A phenylalanine on one helix of the target, a response regulator from Burkholderiales, lies among the binding loops of a nanobody. Other nonpolar side chains share its helix, and the neighbouring loops carry several charges. Every structure and binding effect described here comes from computation, with nothing measured.

Target sequence: MSLNPPRILLVEDEAIIAFDIFMQLKDLGYDAVGPVKTGERAIEAAGHLRPDLILMDIHLAGEMDGISAAQAIRTQFDLPCVFLSAFDGDATRERAMLAKPSGYLTKPFAECDLRTVIEDALANP

Starting nanobody: QLQLVESGGGLVQAGGSMRLSCAASRNDDIIRMGWHRQAPGKQRELVAKIVGYSIDYADSVKGRFTISRDNTKNTVYLQMNSLKVEDTAVYYCAAFVWEEGELYWGQGTQVTVSS

In silico complex, binder last:
Amino acid sequence: MSLNPPRILLVEDEAIIAFDIFMQLKDLGYDAVGPVKTGERAIEAAGHLRPDLILMDIHLAGEMDGISAAQAIRTQFDLPCVFLSAFDGDATRERAMLAKPSGYLTKPFAECDLRTVIEDALANP
Amino acid sequence: QLQLVESGGGLVQAGGSMRLSCAASRNDDIIRMGWHRQAPGKQRELVAKIVGYSIDYADSVKGRFTISRDNTKNTVYLQMNSLKVEDTAVYYCAAFVWEEGELYWGQGTQVTVSS
């Protein structure tokens, strides 16, 4: 058991999905923080909590989407993000990749896929 | 800090009904509310939960128990019908809140079902 497990901030505005992913993070042994439900709160939490990685849903409530939030977090704090995406069209996926995320995961996903994307992101921030 | 206060427990005969209430101390960003129970000598187990619009029940209580939520009062209820002696336990309310990353527990309320 790691004495200092990686801290993962979850940004997700759908309660069912947020709770499920948050519990998966805890089951995988990470220091799960949040969950937060807006891009603005994600930027605040990133600065305050200093996570090692942010899991960022692309579609969030409010005016700031997850891609914009991830770009702001990179600019302000130099912290990596893995995007969580619904079944989106090519234009959304292309825009997300321009933000140079540390990973990209399509919902729904298996717990093993979540583990893999996080391990890869943490190894190559 | 969120506080949860359970009420409504007590003694009831088998086949009877009882309603538990759990009041949350603030009007807030609760992701999940639910009920757990711990019978003597057993581990605490989930009874029923509400997460967003989704409701789940333990198999042992399906069809007999109903969970509901009154958002105007920050209160969750557990209606327990057709009670069995096996339902005897301390019942705990639990909540999970946006941005706090913790499961909060009430003090518990005793439910005793006599034959």

Residues are numbered sequentially along each chain, not by an antibody scheme. All mutations are in the nanobody, and each mutant is built from and compared with the running best, initially the starting design.

Problem: What happens on changing Phe96 to Arg in CDR3?

Solution: The predicted effect is strongly negative. Phe96 rests against the target's Phe19, Phe22, Met23 and Pro35, whereas the mutant has no reliable modelled binding position. A charged side chain probably suits this nonpolar patch poorly.

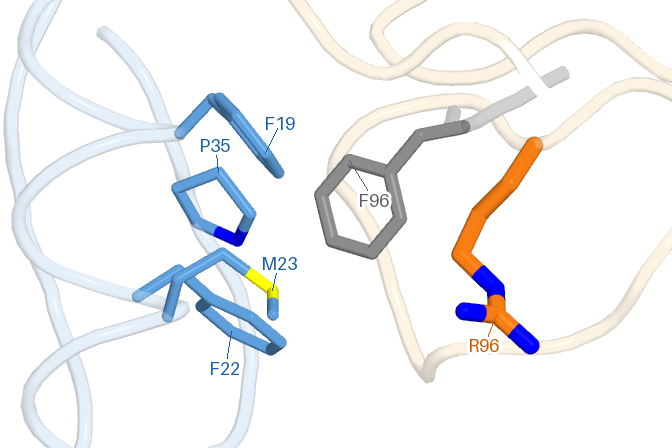
Phe96 to Arg, with the old side chain in gray, the new one in orange, and target Phe19, Phe22, Met23 and Pro35 in blue. In every panel, a dashed line is a polar contact in that particular model; some don't hold up in repeat predictions, and the text doesn't count them.

Problem: How does Glu99 to Trp, also in CDR3, fare?

Solution: Its predicted effect is sharply negative. Glu99 forms a salt bridge with target Arg41, touches Val36 and makes a backbone hydrogen bond with Pro35. The mutant cannot be placed with confidence, perhaps because tryptophan removes the charge while adding considerable bulk.

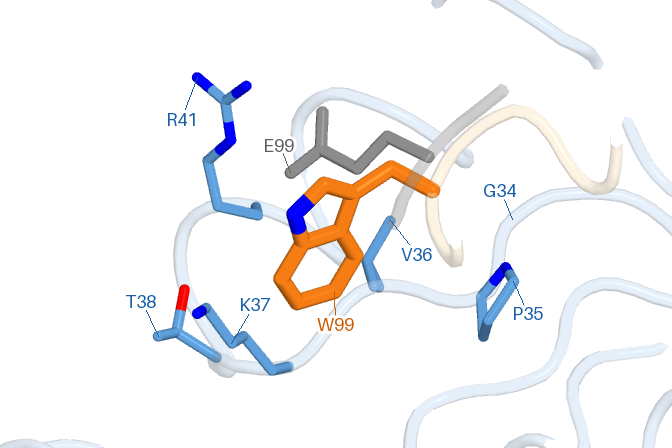
Glu99 to Trp, overlaid on the earlier pose near target Pro35, Val36 and Arg41.

Problem: What follows from Trp98 to Met in the same loop?

Solution: A large negative effect is predicted. Trp98 spans the target's Glu12, Asp13, Ala15 and Ala18 and the stretch from Pro35 to Lys37. No convincing complex emerges with methionine, whose slender chain probably cannot fill the space of a broad ring.

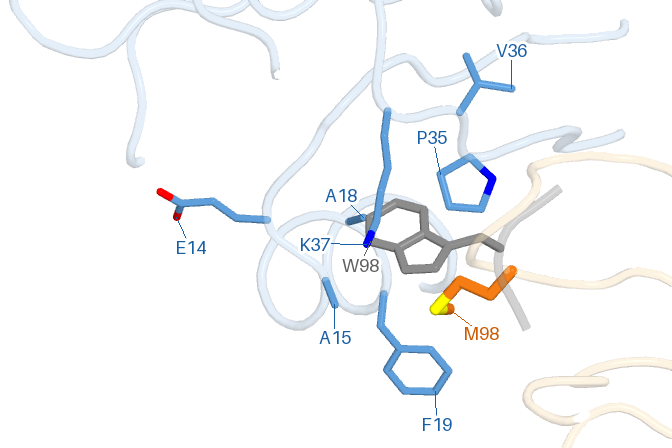
Trp98 to Met among target Ala15, Ala18, Pro35, Val36 and Lys37.

Problem: What if Ser54 to Arg in CDR2 joins Trp98 to Tyr and Glu99 to Asp?

Solution: The predicted effect is about neutral, and the running best stays. Arg54 keeps serine's contact with target Ile16 and adds a salt bridge to Asp20. Tyr98 loses target Ala15 but hydrogen bonds to the backbone of Glu12 and Asp13. The shorter Asp99 retains the bonds to target Pro35 and Arg41 while losing Val36. Gains and losses may cancel.

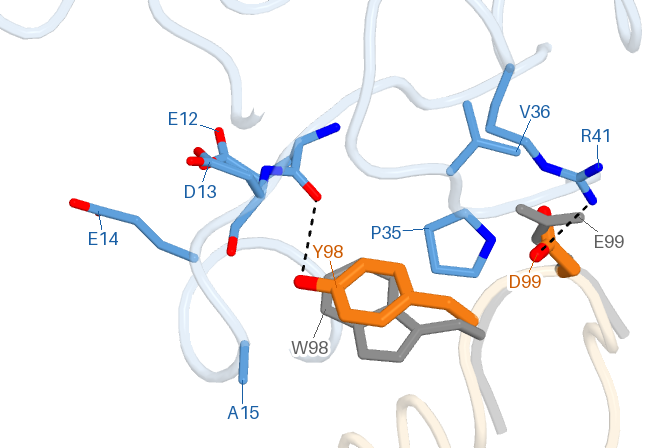
Trp98 to Tyr and Glu99 to Asp, with target Glu12, Asp13, Pro35 and Arg41.

Problem: What does Trp98 to Phe do alone?

Solution: The effect is predicted to be negative. The smaller ring keeps much of the packing but no longer reaches target Glu12 or Ala15, and nanobody Ser54 loses touch with target Ile16. Phenylalanine has neither tryptophan's breadth nor tyrosine's hydroxyl, which may explain the cost.

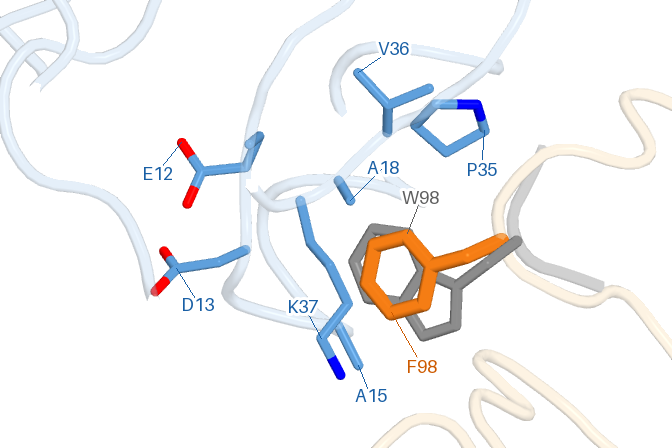
Trp98 to Phe beside target Glu12, Asp13, Ala15, Ala18 and Pro35.

Problem: How does the design respond to Gly101 to Ala in CDR3?

Solution: The prediction is essentially unchanged, so glycine stays. Its backbone hydrogen bond with target Gly34 gives way to glancing contacts with Phe22, Lys26 and Ala32 through Gly34. These may just offset the lost bond.

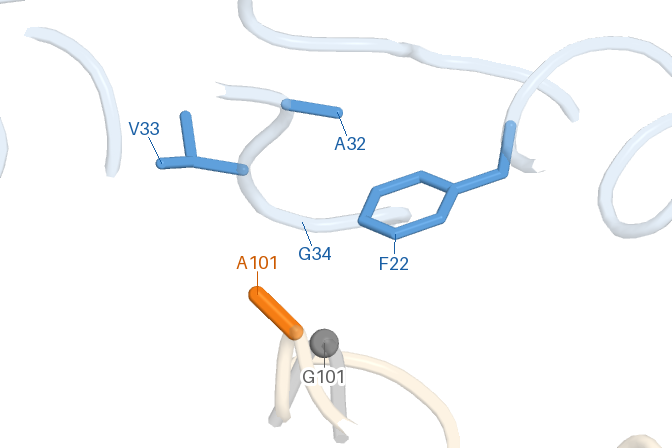
Gly101 to Ala near target Phe22, Ala32, Val33 and Gly34.

Problem: What comes of Lys49 to Ile in CDR2, together with Phe96 to Met and Gly101 to Tyr?

Solution: Together they have a strongly negative predicted effect. In the running best, Lys49 only grazes target Phe19, Phe96 covers the nonpolar patch, and Gly101 bonds to target Gly34. The mutant's placement is uncertain, and no single mutation can be blamed.

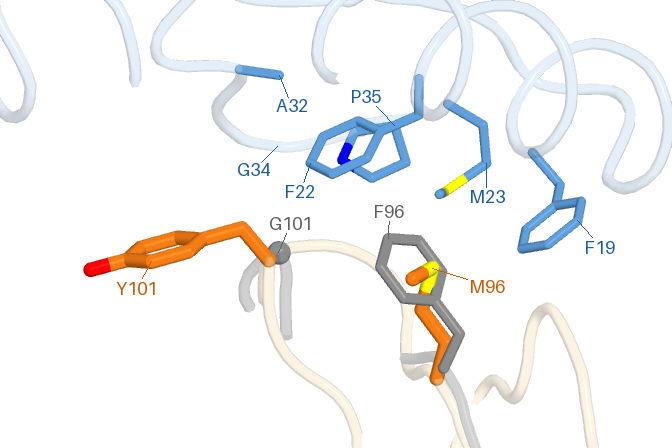
Phe96 to Met and Gly101 to Tyr, with target Phe19, Phe22, Met23 and Gly34.

Problem: What is the result of Glu99 to Lys?

Solution: The predicted effect is heavily negative, with no dependable model of the complex. Lysine puts a positive charge where glutamate pairs with target Arg41, so attraction plausibly turns into repulsion.

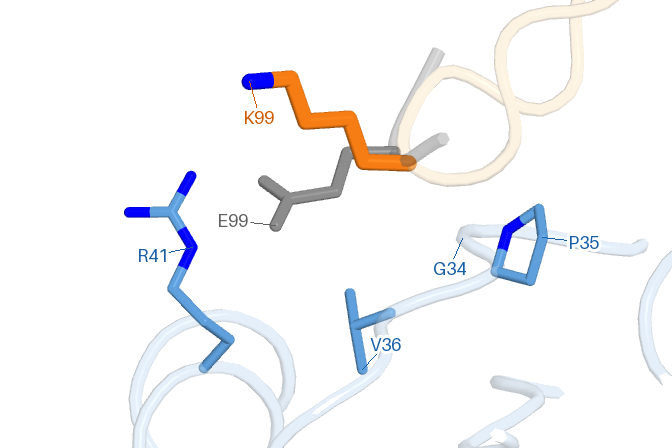
Glu99 to Lys, superimposed on the earlier pose beside target Pro35, Val36 and Arg41.

Problem: Where does Ser54 to Tyr leave the design?

Solution: The computed effect is roughly neutral, and the mutation is not kept. Tyrosine meets target Ile16 just as serine does, while Ile31 in the nanobody's CDR1 loses contact with target Phe19. The larger side chain finds no new partner.

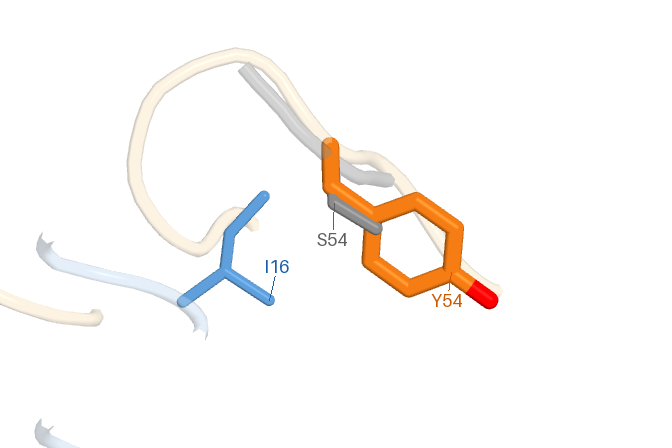
Ser54 to Tyr next to target Ile16.

Problem: And what of Glu99 to Tyr?

Solution: Here the predicted effect is negative. Tyrosine preserves the backbone bond to target Pro35 and the contact with Val36, but the salt bridge to Arg41 disappears. This suggests that the charge pair itself contributes.

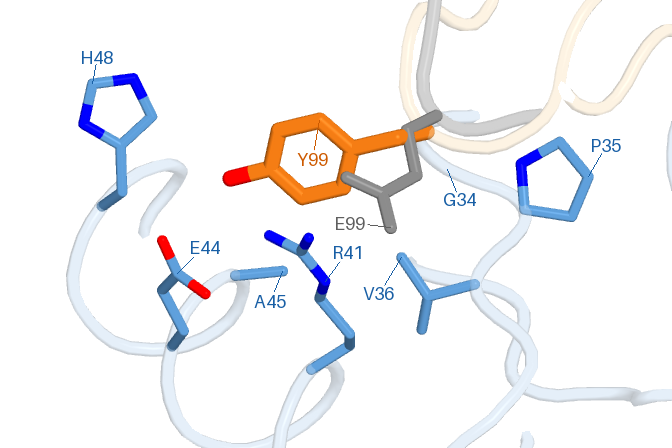
Glu99 to Tyr with target Pro35, Val36, Arg41, Glu44 and His48.

Problem: What happens when Val51 to Ile and Gly52 to Ala in CDR2 accompany Phe96 to Ile?

Solution: The predicted effect is large and negative. Beforehand, Val51 lies against target Ile16 and Phe19, Gly52 skims Ala15, and Phe96 sits on the nonpolar patch. Afterwards, no trustworthy arrangement is found. Loss of the ring is a plausible cause, though this mutant does not isolate it.

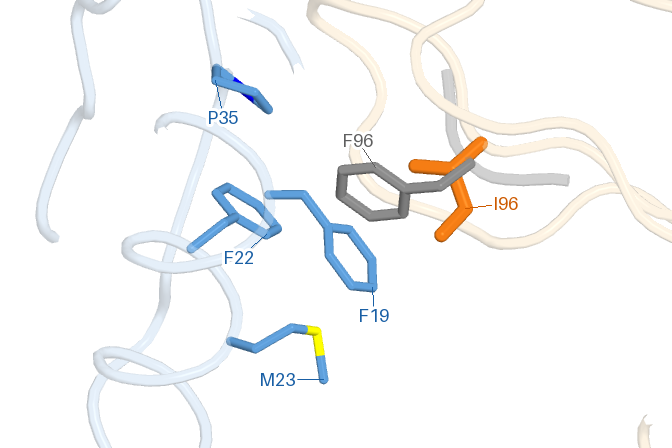
Phe96 to Ile facing target Phe19, Phe22, Met23 and Pro35.

Problem: How does Glu99 to Arg turn out?

Solution: Its computed effect is strongly negative. The acid that pairs with target Arg41 is gone, and the nanobody has no well-defined position. As with lysine, repulsion between like charges is a reasonable inference.

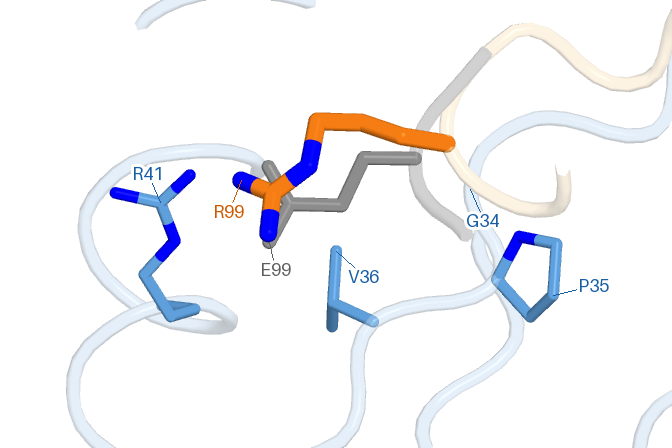
Glu99 to Arg, laid over the earlier pose near target Pro35, Val36 and Arg41.

Problem: What does Arg32 to Tyr do in CDR1?

Solution: The predicted effect is positive, and this mutant becomes the running best. Both side chains lean on target Phe19, so the partner is unchanged. An uncharged aromatic ring may simply be a better neighbour for phenylalanine than arginine is.

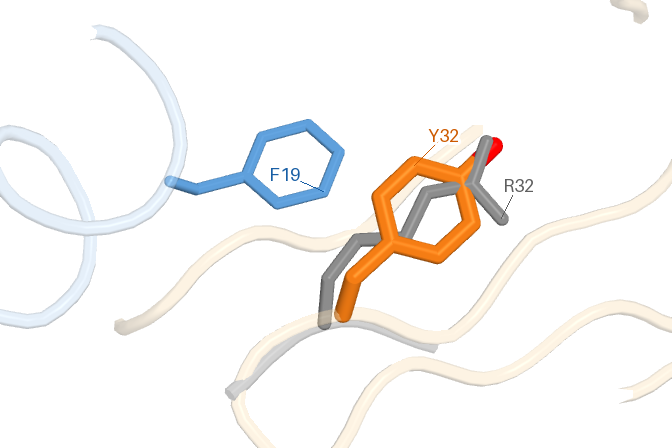
Arg32 to Tyr beside target Phe19.

Problem: How do Val51 to Ile, Gly52 to Asp and Ser54 to Arg fare together in CDR2?

Solution: A positive effect is predicted, and all three join Tyr32 in the running best. Ile51 keeps target Ile16 and Phe19 and also reaches Ala15. Asp52 settles against target Ile16, where glycine only brushes Ala15. Arg54 keeps target Ile16 and gains a salt bridge to Asp20. Fuller coverage of the helix and the new charge pair may both help, but the credit belongs to the set.

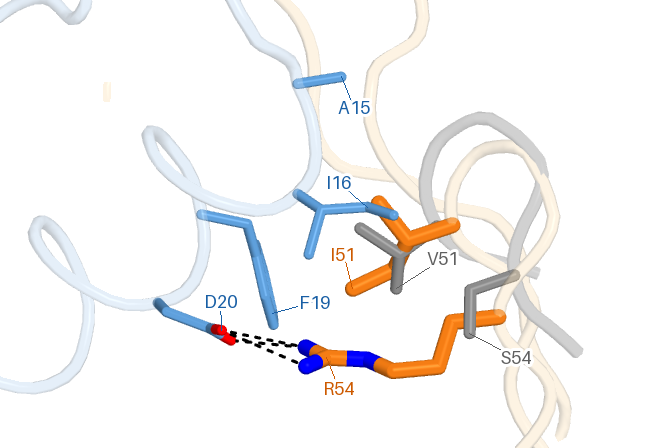
Val51 to Ile and Ser54 to Arg along target Ala15, Ile16, Phe19 and Asp20.

Problem: What follows from Lys49 to Arg, Ile51 to Met and Phe96 to Val?

Solution: The combination's predicted effect is sharply negative. All three original residues meet target Phe19, Lys49 only faintly, and the mutant yields no credible complex. Valine may be too small to replace the ring at 96, although the other mutations could contribute.

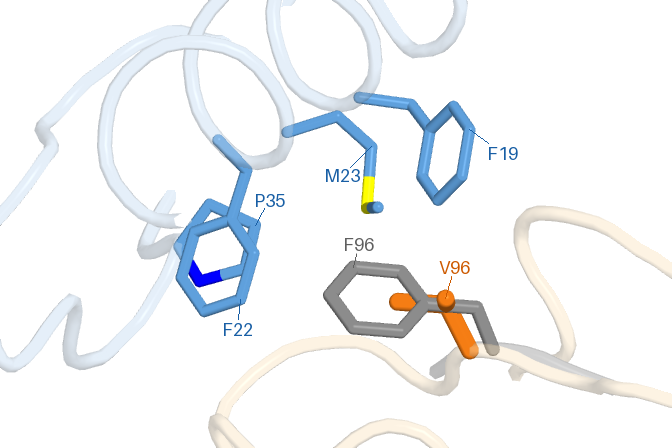
Phe96 to Val with target Phe19, Phe22, Met23 and Pro35.

Problem: What is the outcome of Leu103 to Phe in CDR3?

Solution: It has a positive predicted effect and is carried into the running best. Leucine makes no lasting contact with the target, whereas phenylalanine reaches target Phe19. The new ring probably extends the aromatic cluster that nanobody Tyr32 and Phe96 form around that residue.

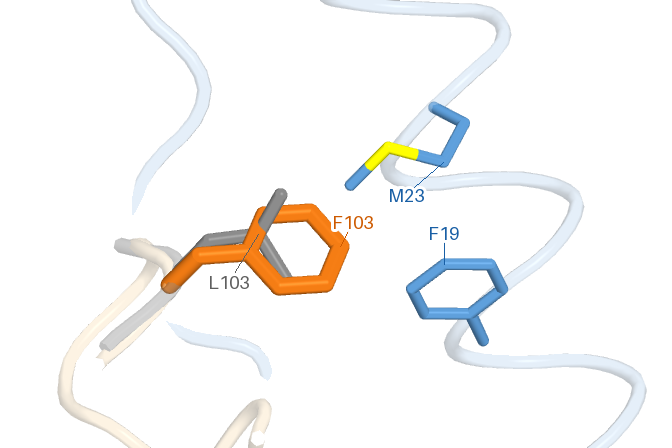
Leu103 to Phe near target Phe19 and Met23.

Problem: What if Ile51 to Leu, Phe96 to Thr and Glu99 to Val are combined?

Solution: A strongly negative effect is computed. The mutations reshape the side chain on target Ala15, Ile16 and Phe19, take the ring off the nonpolar patch, and remove the partner of target Arg41. The mutant cannot be positioned reliably, and these possible costs cannot be separated.

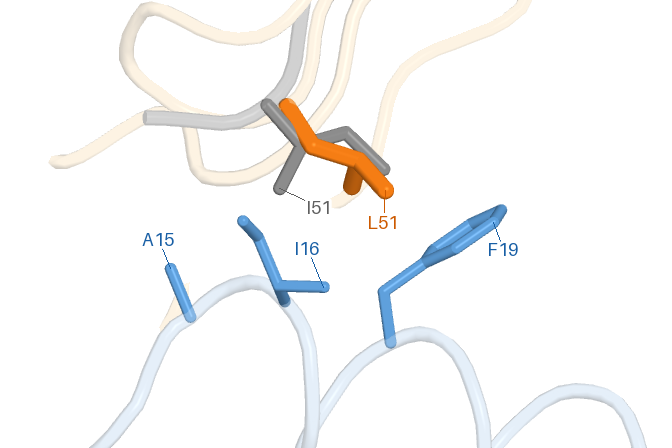
Ile51 to Leu beside target Ala15, Ile16 and Phe19.

Problem: How does the design take Phe96 to Arg, Glu100 to Asp and Gly101 to Asp?

Solution: The predicted effect is heavily negative, and no clear binding arrangement results. In the running best, Glu100 scarcely meets target Gly34, while Gly101 bonds to its backbone. Phe96 to Arg is very costly alone in the starting design, so it may suffice to explain this result.

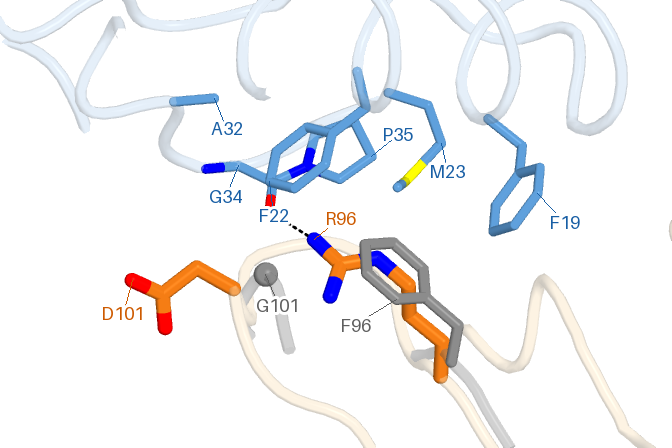
Phe96 to Arg and Gly101 to Asp, with target Phe19, Phe22, Met23 and Gly34.

Problem: What comes of Val97 to Trp, Glu99 to Asp and Glu102 to Pro in CDR3?

Solution: The prediction shows a large negative effect. Positions 97 and 102 have no persistent target contact before or after. Asp99 keeps the bonds to target Pro35 and Arg41 but loses Val36, and nanobody Trp98 gains target Glu14. These small shifts do not explain the result; the added bulk or the proline might strain the loop.

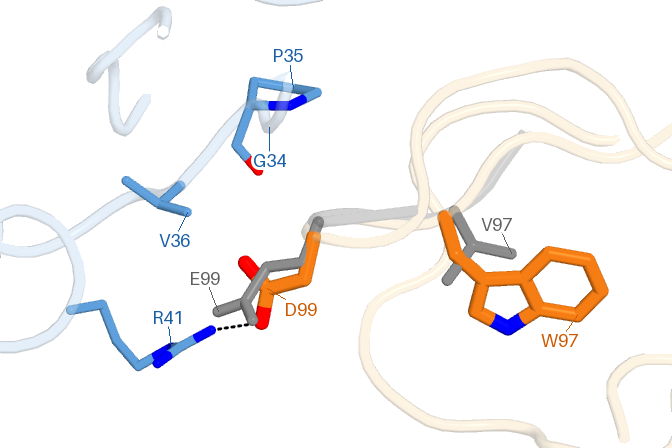
Glu99 to Asp and Val97 to Trp, with target Gly34, Pro35, Val36 and Arg41.

The best design overall carries Arg32 to Tyr, Val51 to Ile, Gly52 to Asp, Ser54 to Arg and Leu103 to Phe. Relative to the start, the predicted effect is strongly positive, and the interface is modelled with confidence.

Final nanobody: QLQLVESGGGLVQAGGSMRLSCAASRNDDIIYMGWHRQAPGKQRELVAKIIDYRIDYADSVKGRFTISRDNTKNTVYLQMNSLKVEDTAVYYCAAFVWEEGEFYWGQGTQVTVSS

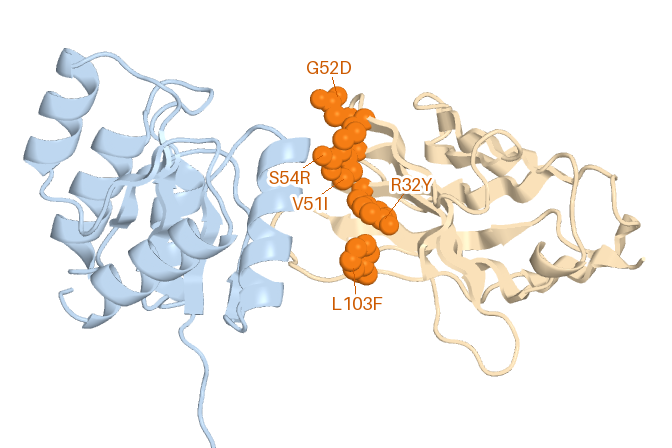
The whole final complex, with the target in pale blue, the nanobody in pale orange, and side chains that differ from the start as orange spheres.

Against this target, the predictions favor surrounding Phe19 with aromatic and nonpolar side chains. The nanobody's Phe96 covers that ring and the adjoining patch, supported by its Ile31, Tyr32, Ile51 and Phe103. In CDR2, Ile51, Asp52 and Arg54 are favored as a set: they gather with Tyr53 around target Ile16, and the arginine pairs with target Asp20.

Along the target's loops, the predictions favor a broad aromatic residue at nanobody position 98 and an acid at 99 facing target Arg41. Tryptophan and glutamate fill these roles, while tyrosine and aspartate match them only in a mutant that also carries Arg54. Backbone hydrogen bonds from Glu99 and Gly101 to target Pro35 and Gly34 complete the interface, though alanine is tolerated at 101.

The predictions argue against replacing nanobody Phe96, since every mutant that does so fares far worse, although only arginine is tested alone. They also disfavor methionine or phenylalanine at 98, basic or aromatic residues at 99, and the combination of Trp97, Asp99 and Pro102, which is costly even with most contacts intact.